A flexible, acidic stretch of chain is a hard thing to grip: its carboxylates are well solvated, and it offers little nonpolar surface to bury. The site considered here, on a CAP-Gly domain-containing protein from Bilateria, joins such a tail to a small patch of β-strands bearing both aliphatic and charged side chains. The binder is a nanobody. All structures are modelled rather than measured, so every effect on binding should be read as a prediction.

The target sequence is: MGKYNPEEAARREAEKKREEEEEENAVKKIAVNDRCLVSVPGQPVRKGQVMYVGKTEFKPGWWVGIKYDEPMGKNDGTVAGKQYFSCAPKYGGFVKPIHVEVGDFPEDDDLGLDDEL

The starting nanobody is: QVQLVETGGGLVQPGGSLRLSCAASGFTFSEYAMGWARQVPGKGLEWVSYIGKRGAAIYQDSVKGRFTISRDNAKSTVYLQMNSLKPEDTAVYYCATGPYSGSRRGGTHSWGQGTQVTVSS

In silico complex, binder last:
């Protein structure tokens, strides 16, 4: 029989609040249309564009929707019947904000139009 | 003022190796992603590799497995180790930095002067 442990319950609640604050701080640095690198442990690093930042119906917490430059995602921007953004199949994915680094990561074609150095 | 200085280019035979260096100054190096692009003769600029501020690296398909980007934040320097070089790698290689400096053509000021790499048998 499990006894209610107020100290463990308080610890779990403090952990949840800390995790929510960390996610919220990470997401503040990310905006829709940002170019980014996506680094999920155990997966190749991918480059793409942020298409969505927010809460979702498929899992709690903050999520970042990415349109990858190559077909290295799992979806087309729709998950479980709800559309969060639109892209070609297998180009879309959702990751936690901690795995996203925004920065100057242009698409291949953008470099071809800039001849000034 | 931002300065990026590329070195380490040269003439090398196919299958050879070169290590490019880019010394950076005028900004907080550790807070920015860094990258390499190249100008292939008769073609425009193309990206080669990028490295995030925390070390995550990505490569163009044609160089994966042959090139390795790295950074040394203490020295404000980014490197490109190029192995198994091919004639099609012949290009002027440029170091780059800055948030979206190249995305809409107004931010080319974050490029170096480039270093020539020539791979010829």
């Amino acid at each position: 029989m499990g006894k209610y442990n107020p100290e463990e319950a308080a610890r779990r609640e403090a952990e949840k609040k800390r995790e929510e604050e960390e996610e919220e701080n990470a997401v503040k640095k990310i905006a829709v249309n940002d170019r980014c690198l996506v680094s999920v442990p155990g997966q190749p690093v991918r480059k793409g564009q942020v298409m969505y930042v927010g809460k979702t119906e498929f899992k709690p917490g903050w999520w970042v929707g990415i349109k990858y430059d190559e077909p290295m995602g799992k979806n087309d921007g729709t998950v479980a019947g709800k559309q969060y953004f639109s892209c070609a199949p297998k180009y879309g994915g959702f990751v936690k904000p901690i795995h996203v680094e925004v920065g100057d990561f242009p698409e291949d074609d953008d470099l071809g139009l800039d001849d000034e150095l | 003022q931002v300065q990026l200085v590329e070195t380490g280019g040269g003439l090398v035979q196919p299958g050879g190796s070169l290590r490019l260096s880019c010394a950076a100054s005028g900004f907080t190096f550790s807070e920015y992603a860094m990258g390499w692009a190249r100008q292939v003769p008769g073609k425009g600029l193309e990206w080669v590799s990028y490295i995030g501020k925390r070390g995550a690296a990505i490569y163009q398909d044609s160089v994966k497995g042959r090139f390795t980007i790295s950074r040394d934040n203490a020295k404000s320097t980014v490197y490109l180790q190029m192995n198994s070089l091919k004639p099609e790698d012949t290009a002027v290689y440029y170091c780059a930095t800055g948030p979206y400096s190249g995305s809409r053509r107004g931010g080319t000021h974050s490029w170096g002067q480039g270093t020539q790499v020539t791979v010829s048998s």

Numbering runs sequentially along each chain, without an antibody scheme. Initially, A56 and I58 in the nanobody's CDR2 lie around target V45, while A33 in CDR1 and Y50 in CDR2 meet target F105. Framework W47 touches target K47, D108 and L111 and hydrogen-bonds to D108. Each mutant is compared with the parent sequence, meaning the best design up to that point.

The first mutant combines I58V and S103Y. Binder I58 rests on target L37, V45, R46 and K47, whereas S103 in CDR3 has no lasting contact. Relative to the parent sequence, predicted binding deteriorates sharply, and no reliable bound arrangement emerges. Valine is a carbon shorter and may cover the strand patch less fully, although the two mutations cannot be separated.

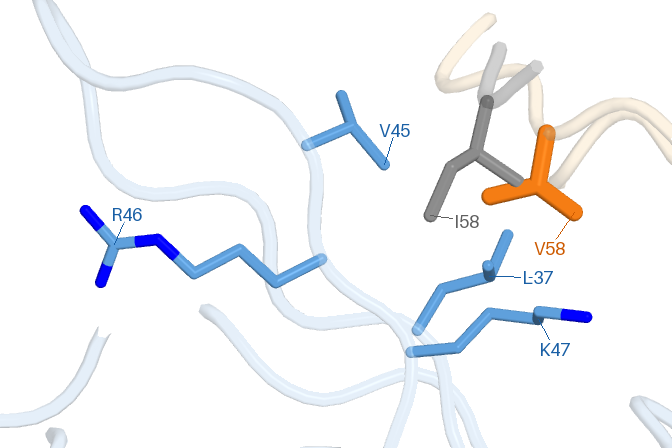
I58V beside target L37, V45, R46 and K47, with the old side chain gray, the new one orange and target residues blue. Throughout, dashed lines are the polar contacts of just the one model drawn; a bond that most other predictions lack is treated as absent in the text.

G98P and T108S both fall in CDR3, where G98 grazes target D104 and T108 has no regular partner. The pair is predicted to make the nanobody bind worse, and its placement becomes uncertain. Proline may forbid a backbone conformation that glycine allows.

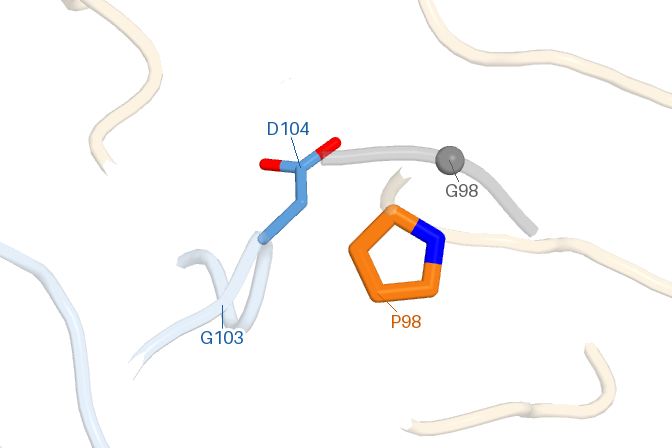
G98P near target G103 and D104.

A56S alters the alanine lying against target V45, and T108N accompanies it at an unengaged position. The calculations indicate that these mutations strongly disfavor complex formation. No dependable geometry results, but a hydroxyl beside valine could plausibly lose water without gaining a hydrogen bond.

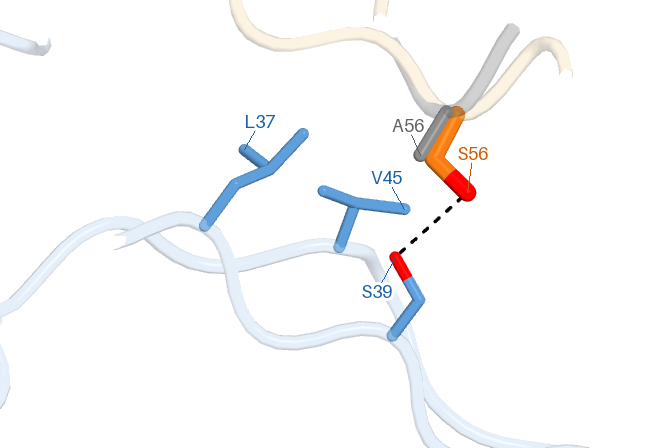
A56S with target L37, S39 and V45.

I58R replaces the isoleucine spanning target L37 and V45 through K47, while S103T changes a serine with no stable contact. Computed binding falls far below that of the parent sequence, and the complex is poorly defined. A likely difficulty is that arginine brings positive charge to a partly aliphatic patch that already carries target R46 and K47.

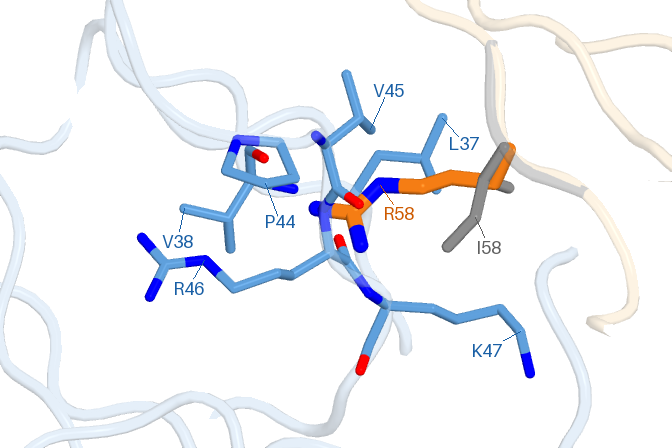
I58R, overlaid on the parent's pose, among target L37, V45, R46 and K47.

Y50V removes the ring that lies against target F105 and P106, and T108Y adds one where the binder has no persistent contact. This nanobody is expected to bind worse. Its position on the target is unresolved, though a short, branched valine may simply fail to reach the phenylalanine and proline.

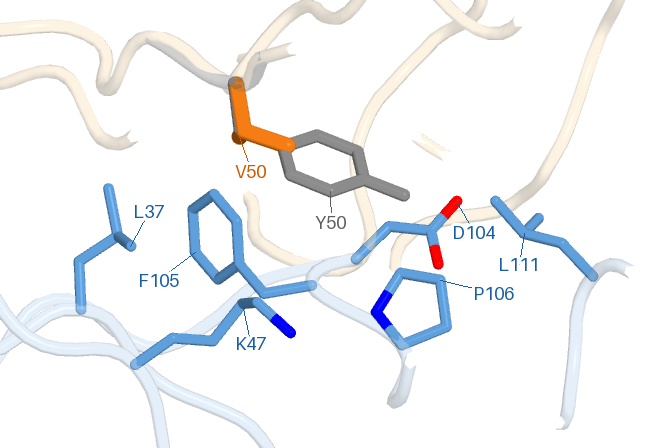
Y50V, overlaid on the parent's pose, near target F105, P106 and L111.

T97P and S103L change CDR3 residues that do not consistently touch the target. In the calculations, complex formation is heavily disfavored and no clear docking remains. Lost contacts do not explain this; proline might instead distort the base of the loop.

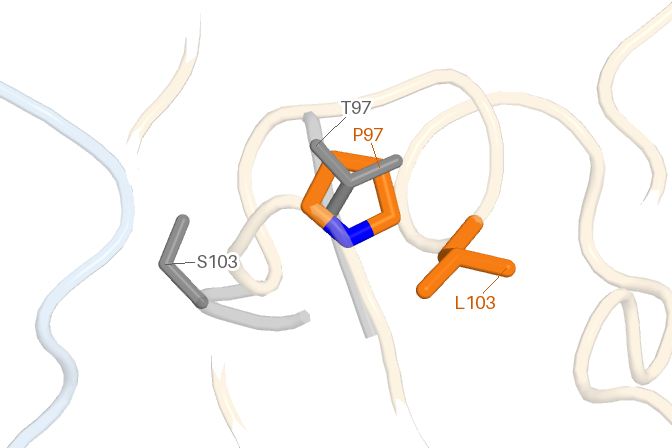
T97P and S103L, overlaid on the parent's pose, with no target residue near enough to draw.

A56G and I58A shorten the binder side chains that share target V45, the latter also reaching L37, R46 and K47. Against the parent sequence, modelled binding deteriorates greatly, without a trustworthy structure for the complex. The mutant probably retains too little nonpolar surface to cover this patch.

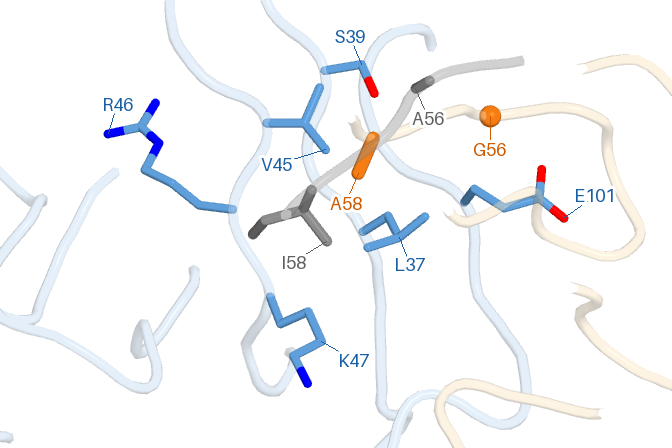
A56G and I58A opposite target L37, V45, R46 and K47.

G98N adds a side chain where glycine only brushes target D104, and S103Y enlarges the unengaged serine. Together they are predicted to make the nanobody bind better, and this mutant becomes the parent sequence. Binder N98 now sits against target D104, and Y103 lightly touches target R35. A neutral amide is a reasonable neighbor for a carboxylate, which suggests a role for N98. Neither mutation is tested alone, however, and the earlier pairing with I58V shows only that S103Y does not guarantee a gain.

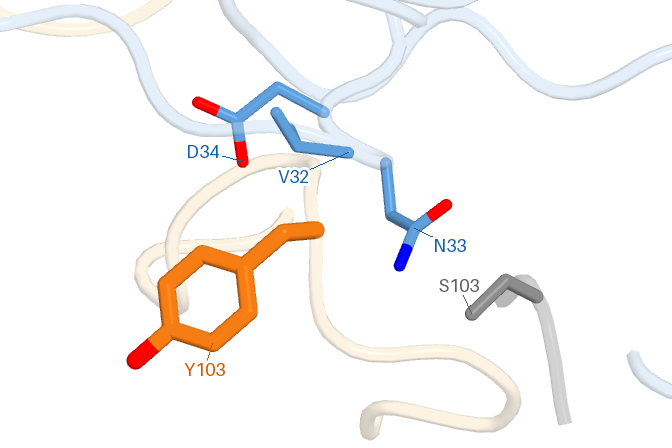
S103Y, with the earlier binder overlaid on the new pose, near target V32, N33 and D34.

I58L rearranges the side chain on target L37, V45, R46 and K47, while H109I replaces a CDR3 histidine that, in this parent, lies against target D104 and hydrogen-bonds to D104 and D115. The calculations indicate that the pair strongly disfavors association, leaving the binding mode uncertain. Isoleucine cannot supply those hydrogen bonds, and leucine's different branching may also fit the strands less well.

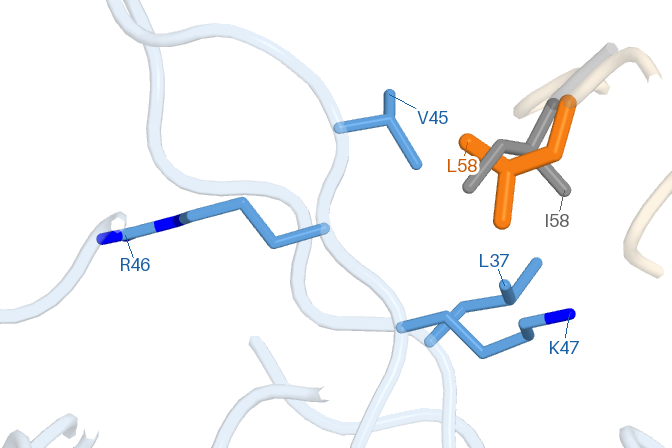
I58L against target L37, V45, R46 and K47.

Y50G strips away the side chain covering target F105 and P106, and T97Y enlarges a residue that now skims target D104. Predicted binding is much weaker than for the parent sequence, with no settled orientation. Glycine presumably leaves the target's rings uncovered, while tyrosine could crowd the base of CDR3.

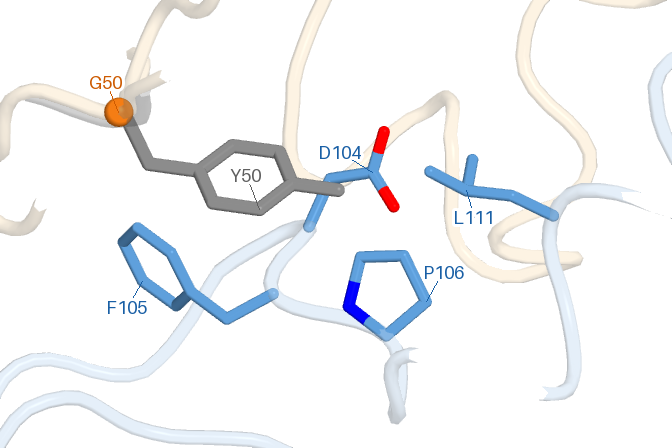
Y50G, overlaid on the parent's pose, with target D104, F105, P106 and L111.

Y103L changes a residue in marginal contact with target R35, and H109Y exchanges the histidine bonded to target D104 and D115. The resulting nanobody is expected to bind far worse, and it cannot be placed reliably. Tyrosine can donate a hydrogen bond, but its greater reach may misalign it with the aspartates.

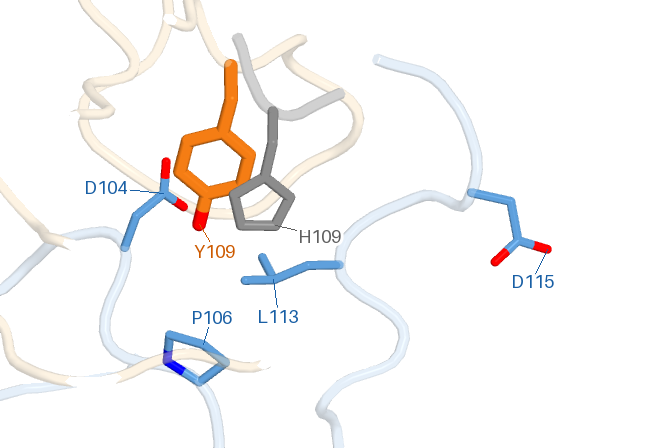
H109Y among target D104, P106, L113 and D115.

Y50M and R54S both lie in CDR2, where Y50 covers target F105 and P106 and R54 hydrogen-bonds to the backbone of target V100. The calculations indicate that they strongly favor complex formation, and both pass into the parent sequence. Binder M50 keeps the tyrosine's partners, while S54 forms hydrogen bonds with target E101, including one involving backbone. Elsewhere, binder W47 gains contact with target P106 and trades its hydrogen bond to D108 for one to the D110 backbone, and binder T108 settles against target D114. Flexible methionine may let the tail seat differently, and a small hydroxyl may suit the glutamate, but the credit cannot be divided.

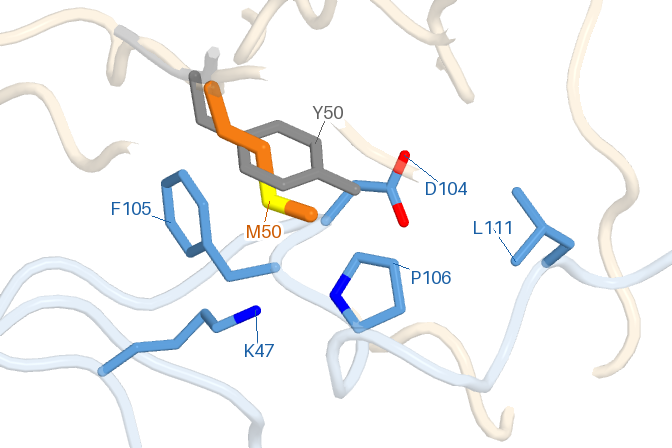
Y50M with target K47, F105, P106 and L111.

A57P alters a CDR2 alanine at the fringe of target L37 and V45, and N98D changes the amide resting on target D104. Relative to the new parent sequence, predicted binding deteriorates severely, and the bound geometry is in doubt. Aspartate closely matches asparagine in size, so repulsion from D104 is a natural suspect, although proline could also disturb CDR2.

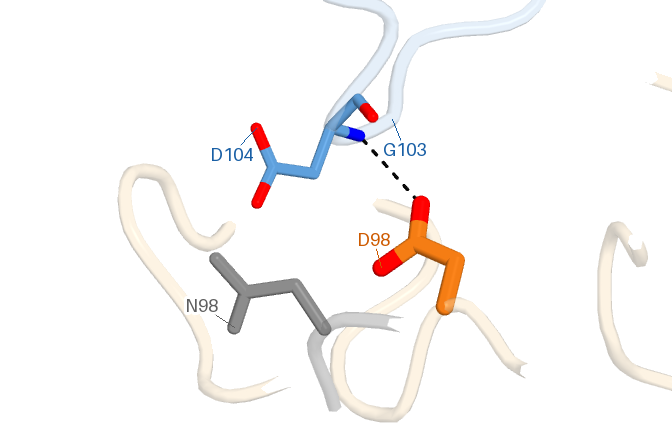
N98D beside target G103 and D104.

S54N lengthens the serine bonded to target E101, and A57Q lengthens the alanine bordering target L37 and V45. These mutations are predicted to make the nanobody bind much worse. Binder N54 only grazes target E101, Q57 scarcely reaches target V45, and W47 loses its bond to the target D110 backbone. Polarity alone appears insufficient at position 54, where serine's short reach may matter.

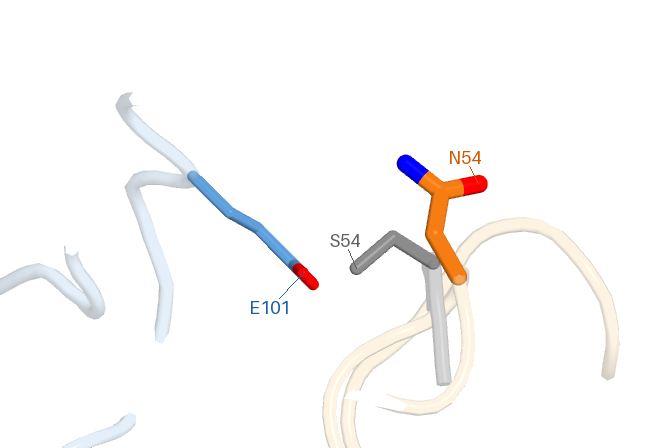
S54N next to target E101.

M50E replaces the methionine on target F105 and P106, and Y103L replaces a tyrosine that now just reaches target D104. Complex formation is computed to be strongly disfavored, with no credible docked structure. Glutamate probably pays twice, being desolvated against nonpolar rings and repelled by the acidic tail.

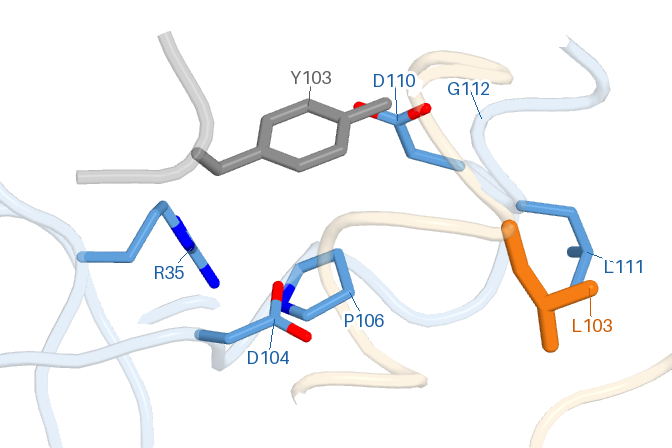
Y103L, overlaid on the parent's pose, near target R35, D104 and P106.

S54I and T108I substitute isoleucine for the serine bonded to target E101 and the threonine lying on target D114. Modelled binding drops steeply from that of the parent sequence, and the interface is ill defined. Both mutations remove a hydroxyl beside a carboxylate, and either could be responsible.

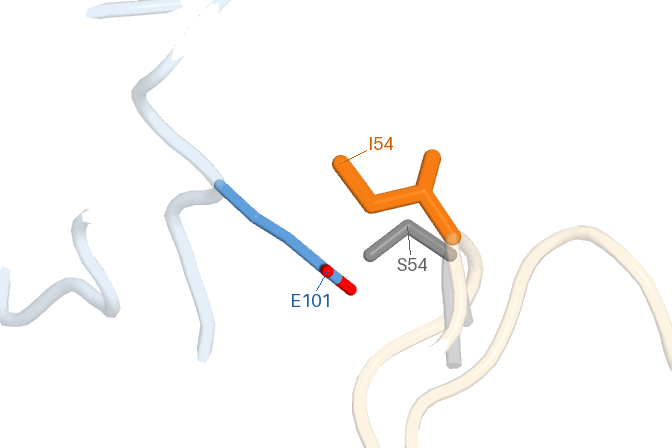
S54I beside target E101.

M50Y restores tyrosine where methionine meets target F105 and P106, while T108V swaps a hydroxyl for a methyl in the residue touching target D114. The nanobody is predicted to bind far worse as a result. Binder Y50 still covers the same target pair, but V108 has no lasting contact and W47 loses its bond to the target D110 backbone. This fits the idea that methionine helps seat the tail, although the loss of threonine could matter as much.

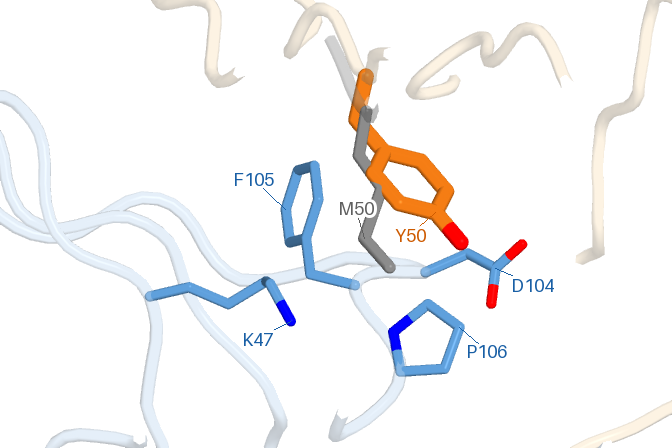
M50Y with target K47, D104, F105 and P106.

The best design overall carries Y50M, R54S, G98N and S103Y. It is predicted to bind far better than the starting nanobody, although its interface is modelled with only moderate confidence.

Its sequence is: QVQLVETGGGLVQPGGSLRLSCAASGFTFSEYAMGWARQVPGKGLEWVSMIGKSGAAIYQDSVKGRFTISRDNAKSTVYLQMNSLKPEDTAVYYCATNPYSGYRRGGTHSWGQGTQVTVSS

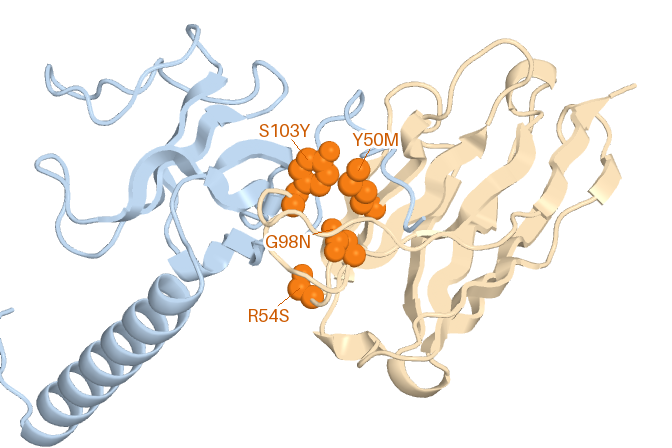
The whole final complex, with the target pale blue, the binder pale orange and the side chains that differ from the start as orange spheres.

The predictions favor a binder that covers the target's nonpolar islands and meets its carboxylates with neutral polar groups. Binder A56 supplies a methyl against target V45, and I58 a branched aliphatic chain across target L37, R46 and K47. Binder A33 and the flexible M50 meet target F105, with M50 extending to P106. In the framework, L45 and the aromatic W47 hold target L111, and W47 also bonds to the target D110 backbone. Around this core, the favored binder residues are a small hydroxyl at S54 for target E101, an amide at N98 and a hydrogen-bonding imidazole at H109 for target D104, and threonine at 108 for target D114. Binder Y103 is retained without a clear role.

Because every mutation comes with a partner, the cautions remain inferences. The predictions argue against acidic residues at binder positions 50 and 98, against cutting back the side chain at 50, and against shrinking, reshaping or charging I58. They likewise disfavor prolines at 57, 97 and 98, and bulkier or nonpolar replacements for the polar residues that face the target's acidic side chains.